Begin with a proline. It sits on the surface of our target, a phage tail assembly protein from Sulfuricurvum, beside a patch that is partly greasy and partly charged. Proline is rigid and nonpolar, so what should a binder place against it, and what should it place on the charged ground nearby?

Here is the target, or perhaps one domain of it: MPKNEITSTEENNVTEERLDSVIVKLHDGKEVKMRRPKGRDMIASGVTTNPAMQEAIMISNLCMMTPQEVEDLDGDDFMLLVKERERFLK

And here is the nanobody we start from, our first template: QVQLQESGGGLVQPGGSLRLSCAASGDIFGFHIIGWYRQSPGKQRELVATINNGGDTKHVYSVKGRFTISRENAKNAWYLQMNSLKPEDTGVYYCHAAGFGLPESWGQGTQVTVSS

Predicted structure:
């Protein structure tokens, strides 16, 4: 009988599941997979000092979106993706 | 605009290998995603592989495990290592680059022919 259990830890009275990716549903119903950020993504976004472009670079890398696809996002969808990215970095 | 030039194409037997190179005329540091596309006669150009500036790669299913894309920013170049080549890999291969606020750039294409 295969075992698929993941043992939870109760240290600090809170157990939080760490996600490697999330699916984000855009306003038009499209789904975008966003992987968890890594240090290499932070370094890659440092090619610019423009904060909006840093966010766009992060979204492009994490969601495997082209620059044009990111630039064409509805503003609310762009901000949704930024918000979802931030949830990885607690 | 940055100009792109492919090299490394040619005629190879099935099961053989080729390494395609894309040389850029300028700094590729600003390109956020670079890649390779291919086109057979009478068909639309299709994605083969991409790599973003965070190092994530994507390969079309038919080449997964056989082709590897890599990026060398210091040399303004990227590569497609093609192993275990099949006749259906025959086509014109184009390198491609895109960045935020930049026009897309395409190479002129290099012919890859896999023939027994």

The proline is Pro67. In the starting model, the binder's His32, Ile33, Ala98 and Phe100 all rest against it. Phe100, in the third binding loop (CDR3), also reaches the target's Ala56, Ile57, Ser60, Val70 and Glu71. In the second loop (CDR2), Asp56 forms salt bridges with the target's Arg35 and Arg40. Keep in mind that the complexes are computer models and that every verdict on binding is a prediction drawn from them, not a measurement.

Take the candidate Phe100→Thr + Gly101→Val. Phe100 fills the greasy patch, and Gly101's backbone hydrogen-bonds to the target's Glu71. What is the net effect on binding? A net loss, by prediction, so the template stays. The model settles on no reliable pose, which leaves no new contacts to read. Threonine is small and has no ring, so it probably fills the patch poorly, though Val101 may share the blame.

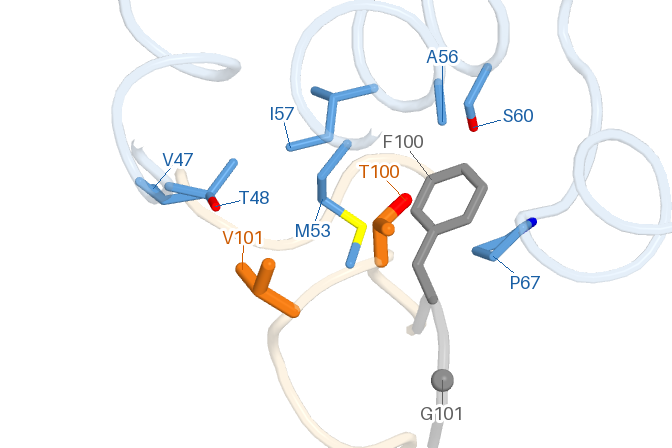
Phe100→Thr + Gly101→Val, old side chains gray, new ones orange, and target residues including Ala56, Ile57 and Pro67 blue. Only one of the repeated predictions is pictured each time, with dashes for its possible hydrogen bonds; the discussion ignores those that don't recur across predictions.

Now His32→Ala + Asn52→Asp + Asp56→Gly. In the template, His32 lies on the target's Ile57 and Pro67, Asn52 lies on Asn61, and Asp56 pairs with Arg35 and Arg40 while also touching Met64. Does this candidate lose its grip? Yes, its grip is predicted to loosen, and we keep the template. Again the new contacts can't be trusted. Glycine has no charge to offer the two arginines, a likely part of the cost, but three mutations arrive together.

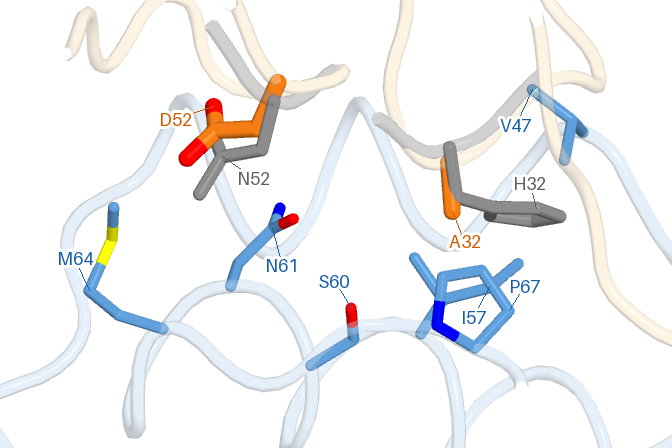
His32→Ala + Asn52→Asp near the target's Ile57, Asn61 and Pro67.

What if the changes are gentler? Asp56→Asn + Phe100→Trp keeps the first side chain's size and the second one's aromatic character. The old pair supplies the salt bridges to Arg35 and Arg40 and the packing around Pro67. Would this candidate bind less well than the template? Yes, less well, the prediction says, and the template is unchanged. No dependable pose emerges. Asparagine is neutral, so the lost charge may matter; whether the bulkier tryptophan also hurts can't be separated.

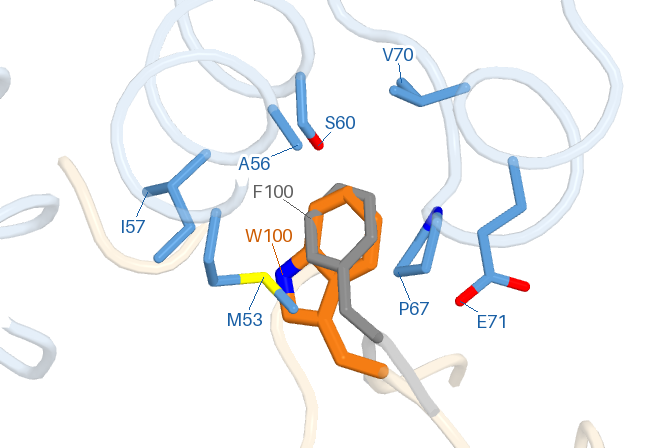
Phe100→Trp among target residues including Ala56, Ile57 and Pro67.

Next, Asp56→Thr + Phe100→Tyr + Gly101→Leu. These mutations touch the salt bridges to the target's arginines, the ring in the greasy patch, and the residue whose backbone bonds to Glu71. Gain, loss or neutral? Label it a predicted loss; the template carries on. The modelled pose is too uncertain to show what the new residues do. Tyrosine keeps the ring but adds a polar hydroxyl, which may sit badly among mostly nonpolar neighbors. The other two mutations could contribute as well.

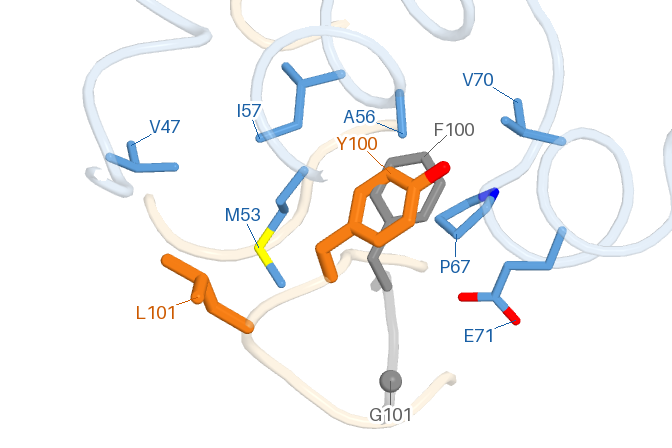
Phe100→Tyr + Gly101→Leu near the target's Ala56, Pro67, Val70 and Glu71.

Move to CDR2 with Asn52→Thr + Gly55→Ile. Asn52 lies against the target's Asn61, while Gly55 only grazes Arg40. How does this candidate stack up against the template? Behind it, by prediction, so neither mutation is carried forward. No trustworthy contacts replace the old ones. Threonine lacks asparagine's amide group and may therefore suit Asn61 less well, but the part played by Ile55 stays open.

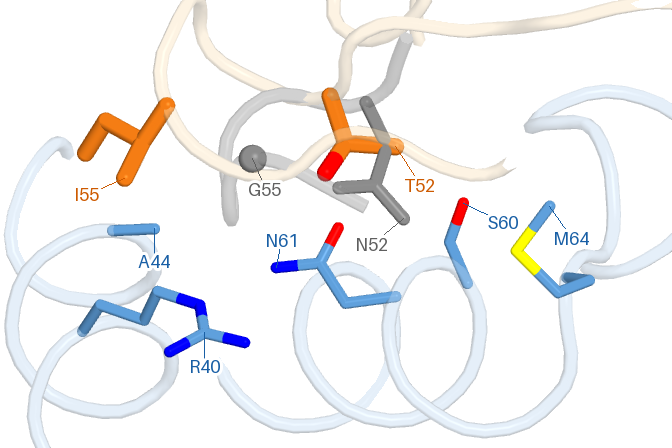
Asn52→Thr + Gly55→Ile beside the target's Arg40, Asn61 and Met64.

Stay there for Gly55→Tyr + Thr57→Ile. Both old residues are marginal: Gly55 skims the target's Arg40 and Thr57 skims Met64. If we make these mutations, do we lose affinity? No, affinity is predicted to be about the same, and the template is kept. This time the pose is readable. Tyr55 finds no lasting partner and Ile57 still only skims Met64. Elsewhere, the binder's Lys58 now packs against Met64, while Asn53 gives up its hydrogen bond to Asn61. A small gain and a small loss may simply cancel.

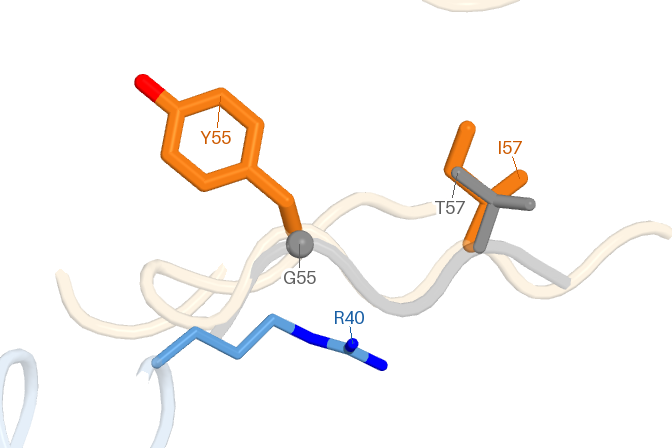
Gly55→Tyr + Thr57→Ile near the target's Arg40.

Back to the greasy patch with Ile33→Thr + Phe100→Leu. Ile33 rests on the target's Pro67, and Phe100 covers the same proline and its neighbors. What is the net effect? A net loss is predicted, and the template holds its place. The model commits to no pose. Leucine is nonpolar, yet it is smaller than phenylalanine and has no aromatic ring, so greasiness alone may not be enough. Thr33 clouds the test.

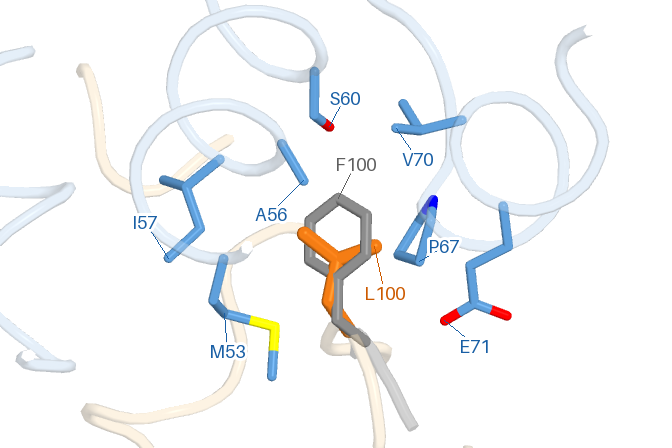
Phe100→Leu among target residues including Ile57, Pro67 and Val70.

Consider Gly54→Phe + Asp56→Gly. Gly54 offers its backbone to the target's Arg40 in a hydrogen bond, and Asp56 pairs with Arg40 and Arg35. Does the candidate lose its grip? Yes, the prediction is a looser grip, and the template remains. There is no firm pose to tell us where Phe54 goes. The missing negative charge at position 56 is a plausible cause, but this candidate can't say whether Phe54 would be tolerated alone.

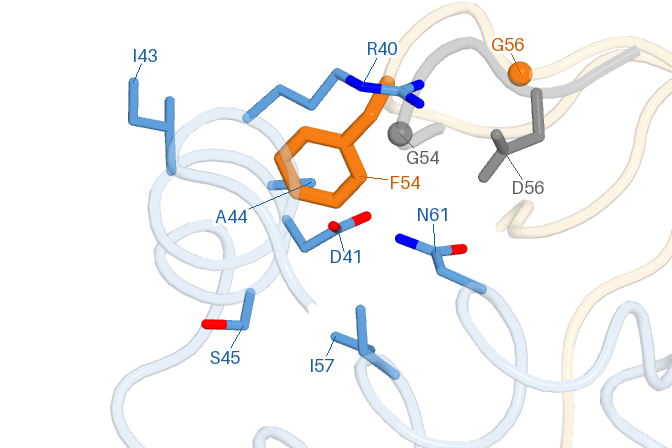
Gly54→Phe + Asp56→Gly, laid onto the earlier design's pose near the target's Arg40, Ala44 and Asn61.

Then Asn53→Arg + Gly99→Glu + Phe100→Tyr. Asn53 hydrogen-bonds to the target's Asn61, Gly99 brushes Pro67 and Glu71, and Phe100 fills the patch beside them. Would this bind less well than the template? Yes, less well, as predicted, so we go on from the same template. The new contacts are unresolved. Glu99 brings a negative charge close to the target's Glu71, and like charges repel, which may be one of several problems.

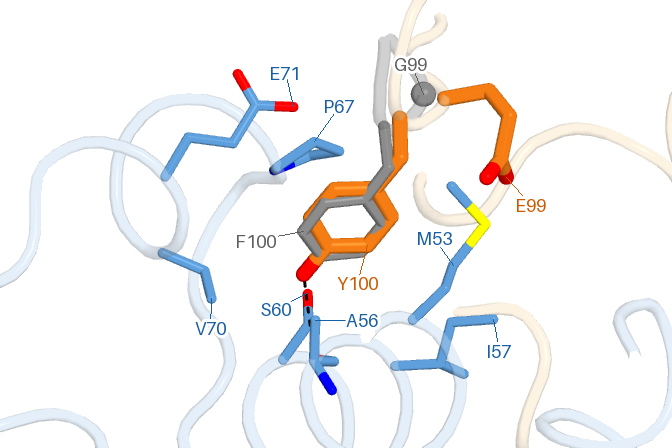
Gly99→Glu + Phe100→Tyr near the target's Ile57, Pro67 and Glu71.

What about serine in three places, Asn52→Ser + Asp56→Ser + Gly101→Ser? The old residues pack on the target's Asn61, pair with Arg35 and Arg40, and bond through the backbone to Glu71. The label is loss, again a prediction, and the template stands. No pose is clear enough to interpret. Serine is polar but uncharged, so it can't replace Asp56's salt bridges; the other two serines can't be cleared or blamed.

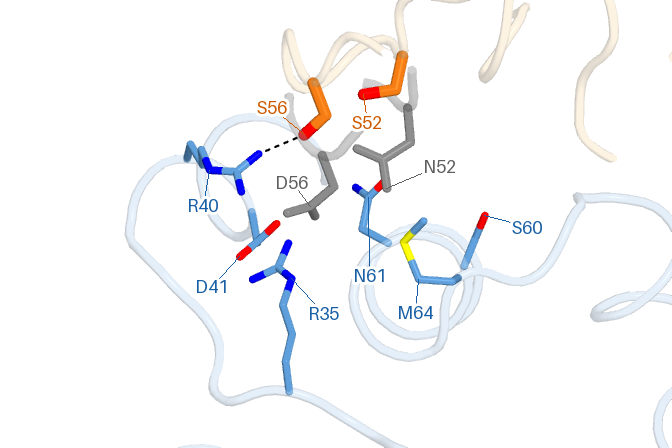
Asn52→Ser + Asp56→Ser near the target's Arg35, Arg40 and Asn61.

Now His32→Asp + Asn53→Ser + Gly54→Arg. His32 covers the target's Ile57 and Pro67, Asn53 bonds to Asn61, and Gly54's backbone bonds to Arg40. How does it stack up? Behind the template, the model expects, and the template is retained. Its contacts remain undefined. Arg54 would put a positive charge near the target's own Arg40, a likely source of repulsion, although the other two mutations may also weigh in.

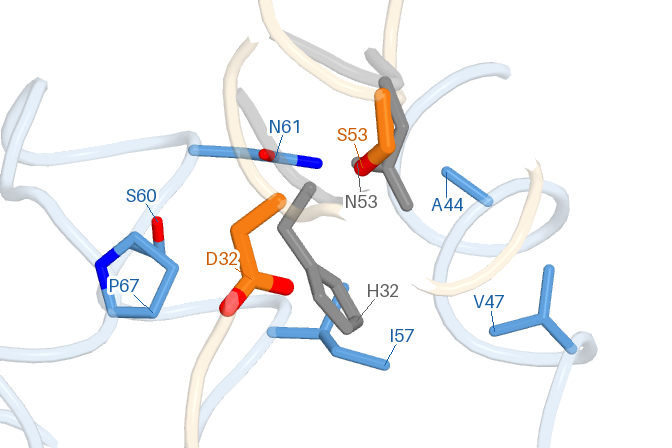
His32→Asp + Asn53→Ser, laid onto the earlier design's pose near the target's Ile57, Asn61 and Pro67.

Try Thr50→Tyr + Gly54→Met + Gly101→Glu. Thr50 has no steady contact, while Gly54 and Gly101 use their backbones to reach the target's Arg40 and Glu71. Do we lose affinity? No, we are predicted to gain it, and this candidate becomes the new template. Tyr50's side chain hydrogen-bonds to the backbone of the target's Met64 and Met65 and packs on Met64 and Thr66. Met54 spreads over Arg40, Asp41, Ala44 and Asn61. Glu101 merely brushes Thr48 and Met53. Lys58 now holds Met64, while Phe29 and Asn52 lose their packing. Larger side chains at 50 and 54 probably cover more surface, but the three mutations are not separated.

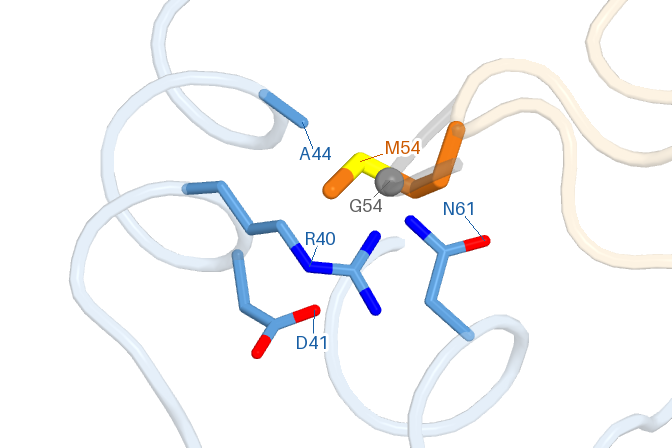
Gly54→Met near the target's Arg40, Asp41, Ala44 and Asn61.

On this new template, test His32→Ala + Asn53→Pro + Asp56→Gly. His32 now hydrogen-bonds to the target's Ser60 and Asn61 as well as packing on Ile57, Ser60 and Pro67. Asn53 bonds to Asn61, and Asp56 keeps its salt bridges. What is the net effect? A large net loss, by prediction, so the new template stays. No pose can be relied on. Alanine's side chain can neither hydrogen-bond nor fill the space of histidine's ring, a probable share of the damage.

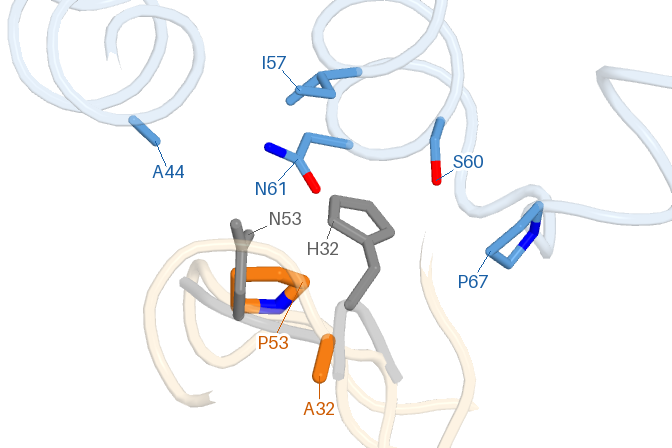
His32→Ala + Asn53→Pro near the target's Ile57, Ser60, Asn61 and Pro67.

Next comes Tyr50→Thr + Met54→Trp + Ala98→Val. Tyr50 holds the target's Met64, Met65 and Thr66, Met54 covers the ground around Arg40, and Ala98 lightly touches Pro67. Does the candidate lose its grip? Yes, and the predicted loosening is large; the template is untouched. The new arrangement can't be read. Threonine is probably too short to do tyrosine's work, but Trp54 and Val98 are not tested separately.

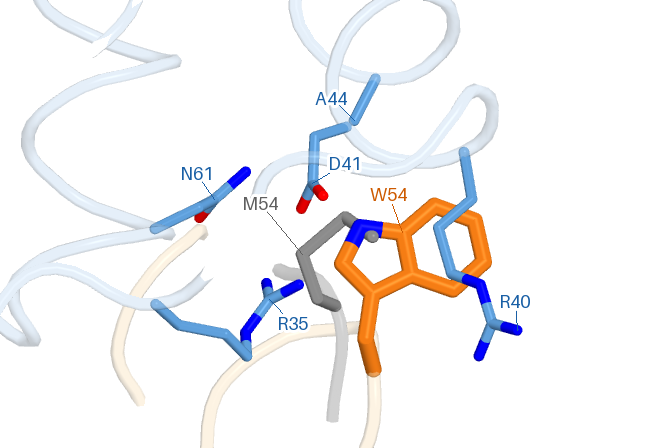
Met54→Trp near the target's Arg35, Arg40, Ala44 and Asn61.

Look at Ile33→Ser + Lys58→Arg + Phe100→Leu. Ile33 packs on the target's Thr66 and Pro67, Lys58's side chain bonds to the backbone of Met64, and Phe100 now reaches Met53 along with the rest of the greasy patch. Would it bind less well than the template? Yes, far less well, the prediction says, so the template persists. No settled contacts appear. Serine is smaller and more polar than isoleucine, a poor match for Pro67, though the other mutations may matter just as much.

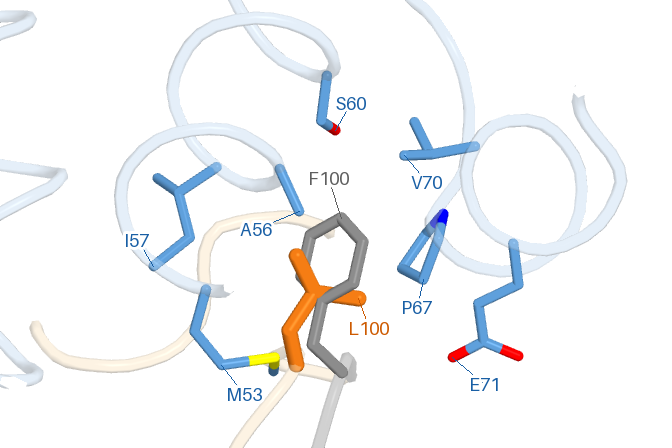
Phe100→Leu among target residues including Met53, Ile57 and Pro67.

Now Ile33→Tyr + Met54→Leu + Phe100→Met. The old residues cover Thr66 and Pro67, the area around Arg40, and the patch from Met53 to Glu71, all on the target. The label is loss, a large one in the prediction, and the template survives. The pose is again unclear. Methionine is greasy but not aromatic, so it may not replace Phe100's ring; the effects of Tyr33 and Leu54 remain hidden.

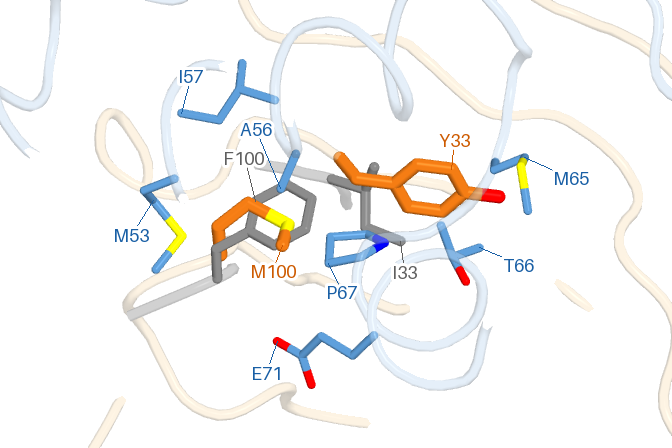
Ile33→Tyr + Phe100→Met near the target's Met53, Ile57, Thr66 and Pro67.

Consider Tyr50→Phe + Gly99→Arg. Tyr50 both packs on the target's Met64 and Thr66 and hydrogen-bonds to the backbone of Met64 and Met65, while Gly99 just brushes Pro67. How does this one stack up? Far ahead of the template, by prediction, and it becomes the new template. Phe50 keeps the packing but loses those hydrogen bonds, and Arg99 still only brushes Pro67. Glu101's backbone now bonds to the target's Glu71. That bond may help, but the contacts don't account for so large a gain, nor show which mutation drives it.

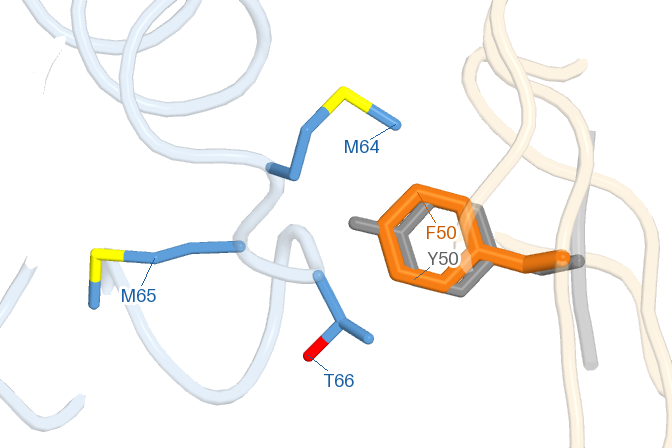
Tyr50→Phe near the target's Met64, Met65 and Thr66.

Finally, Ile33→Gly + Asn52→Leu + Asp56→Pro. Ile33 covers the target's Thr66 and Pro67, Asn52 now hydrogen-bonds to Asn61, and Asp56 pairs with Arg35 and Arg40. If we make these mutations, do we lose affinity? Yes, affinity is predicted to fall sharply, and the template is kept. No believable pose replaces it. Leucine's side chain can't hydrogen-bond to Asn61, a likely contributor alongside the other two losses.

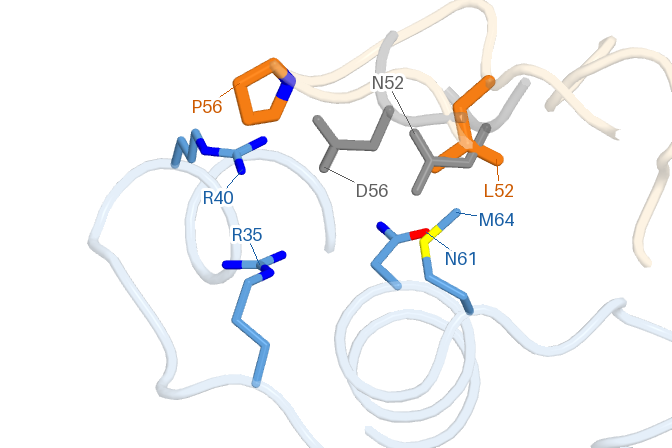
Asn52→Leu + Asp56→Pro, laid onto the earlier design's pose near the target's Arg35, Arg40 and Asn61.

So the best design is the one carrying Phe50, Met54, Arg99 and Glu101. It is predicted to bind far better than the starting nanobody, with moderate confidence in its modelled interface: QVQLQESGGGLVQPGGSLRLSCAASGDIFGFHIIGWYRQSPGKQRELVAFINNMGDTKHVYSVKGRFTISRENAKNAWYLQMNSLKPEDTGVYYCHAARFELPESWGQGTQVTVSS

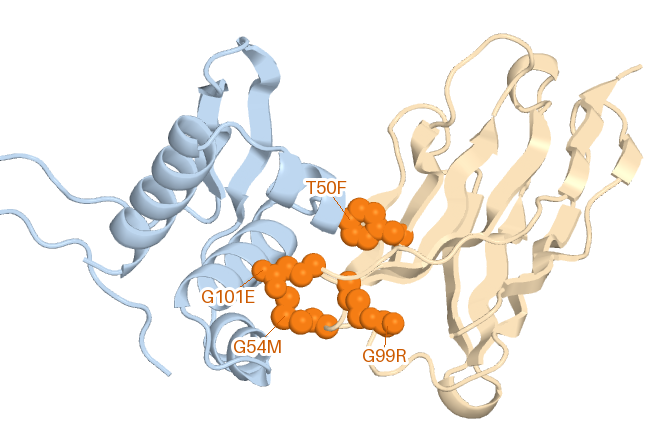
The whole final complex, target pale blue and binder pale orange, with the side chains that differ from the start as orange spheres.

What, then, does this target want from a binder? At its greasy patch around Pro67, the predictions favor phenylalanine at position 100. Threonine, tryptophan, tyrosine, leucine and methionine all appear there only in losing candidates, always with other mutations. Beside it, they favor isoleucine at 33 and histidine at 32, which can both pack and hydrogen-bond.

Facing the target's Arg35 and Arg40, they favor a negative charge at 56; every uncharged replacement there belongs to a losing candidate. They also favor keeping Asn52 near the target's Asn61. Asn53 is less clear, since its hydrogen bond disappears once at no predicted cost.

Position 54 seems to suit methionine's long, nonpolar side chain, and position 50 an aromatic one over Met64 and Thr66, where Lys58 adds its own hold. Positive charge at 54, near Arg40, and negative charge at 99, near Glu71, look best avoided. Arg99 and Glu101 belong to the best design, but their separate worth is unproven. Since nearly all these mutations came in company, each lesson is a strong hint about a position, not a verdict on a single residue.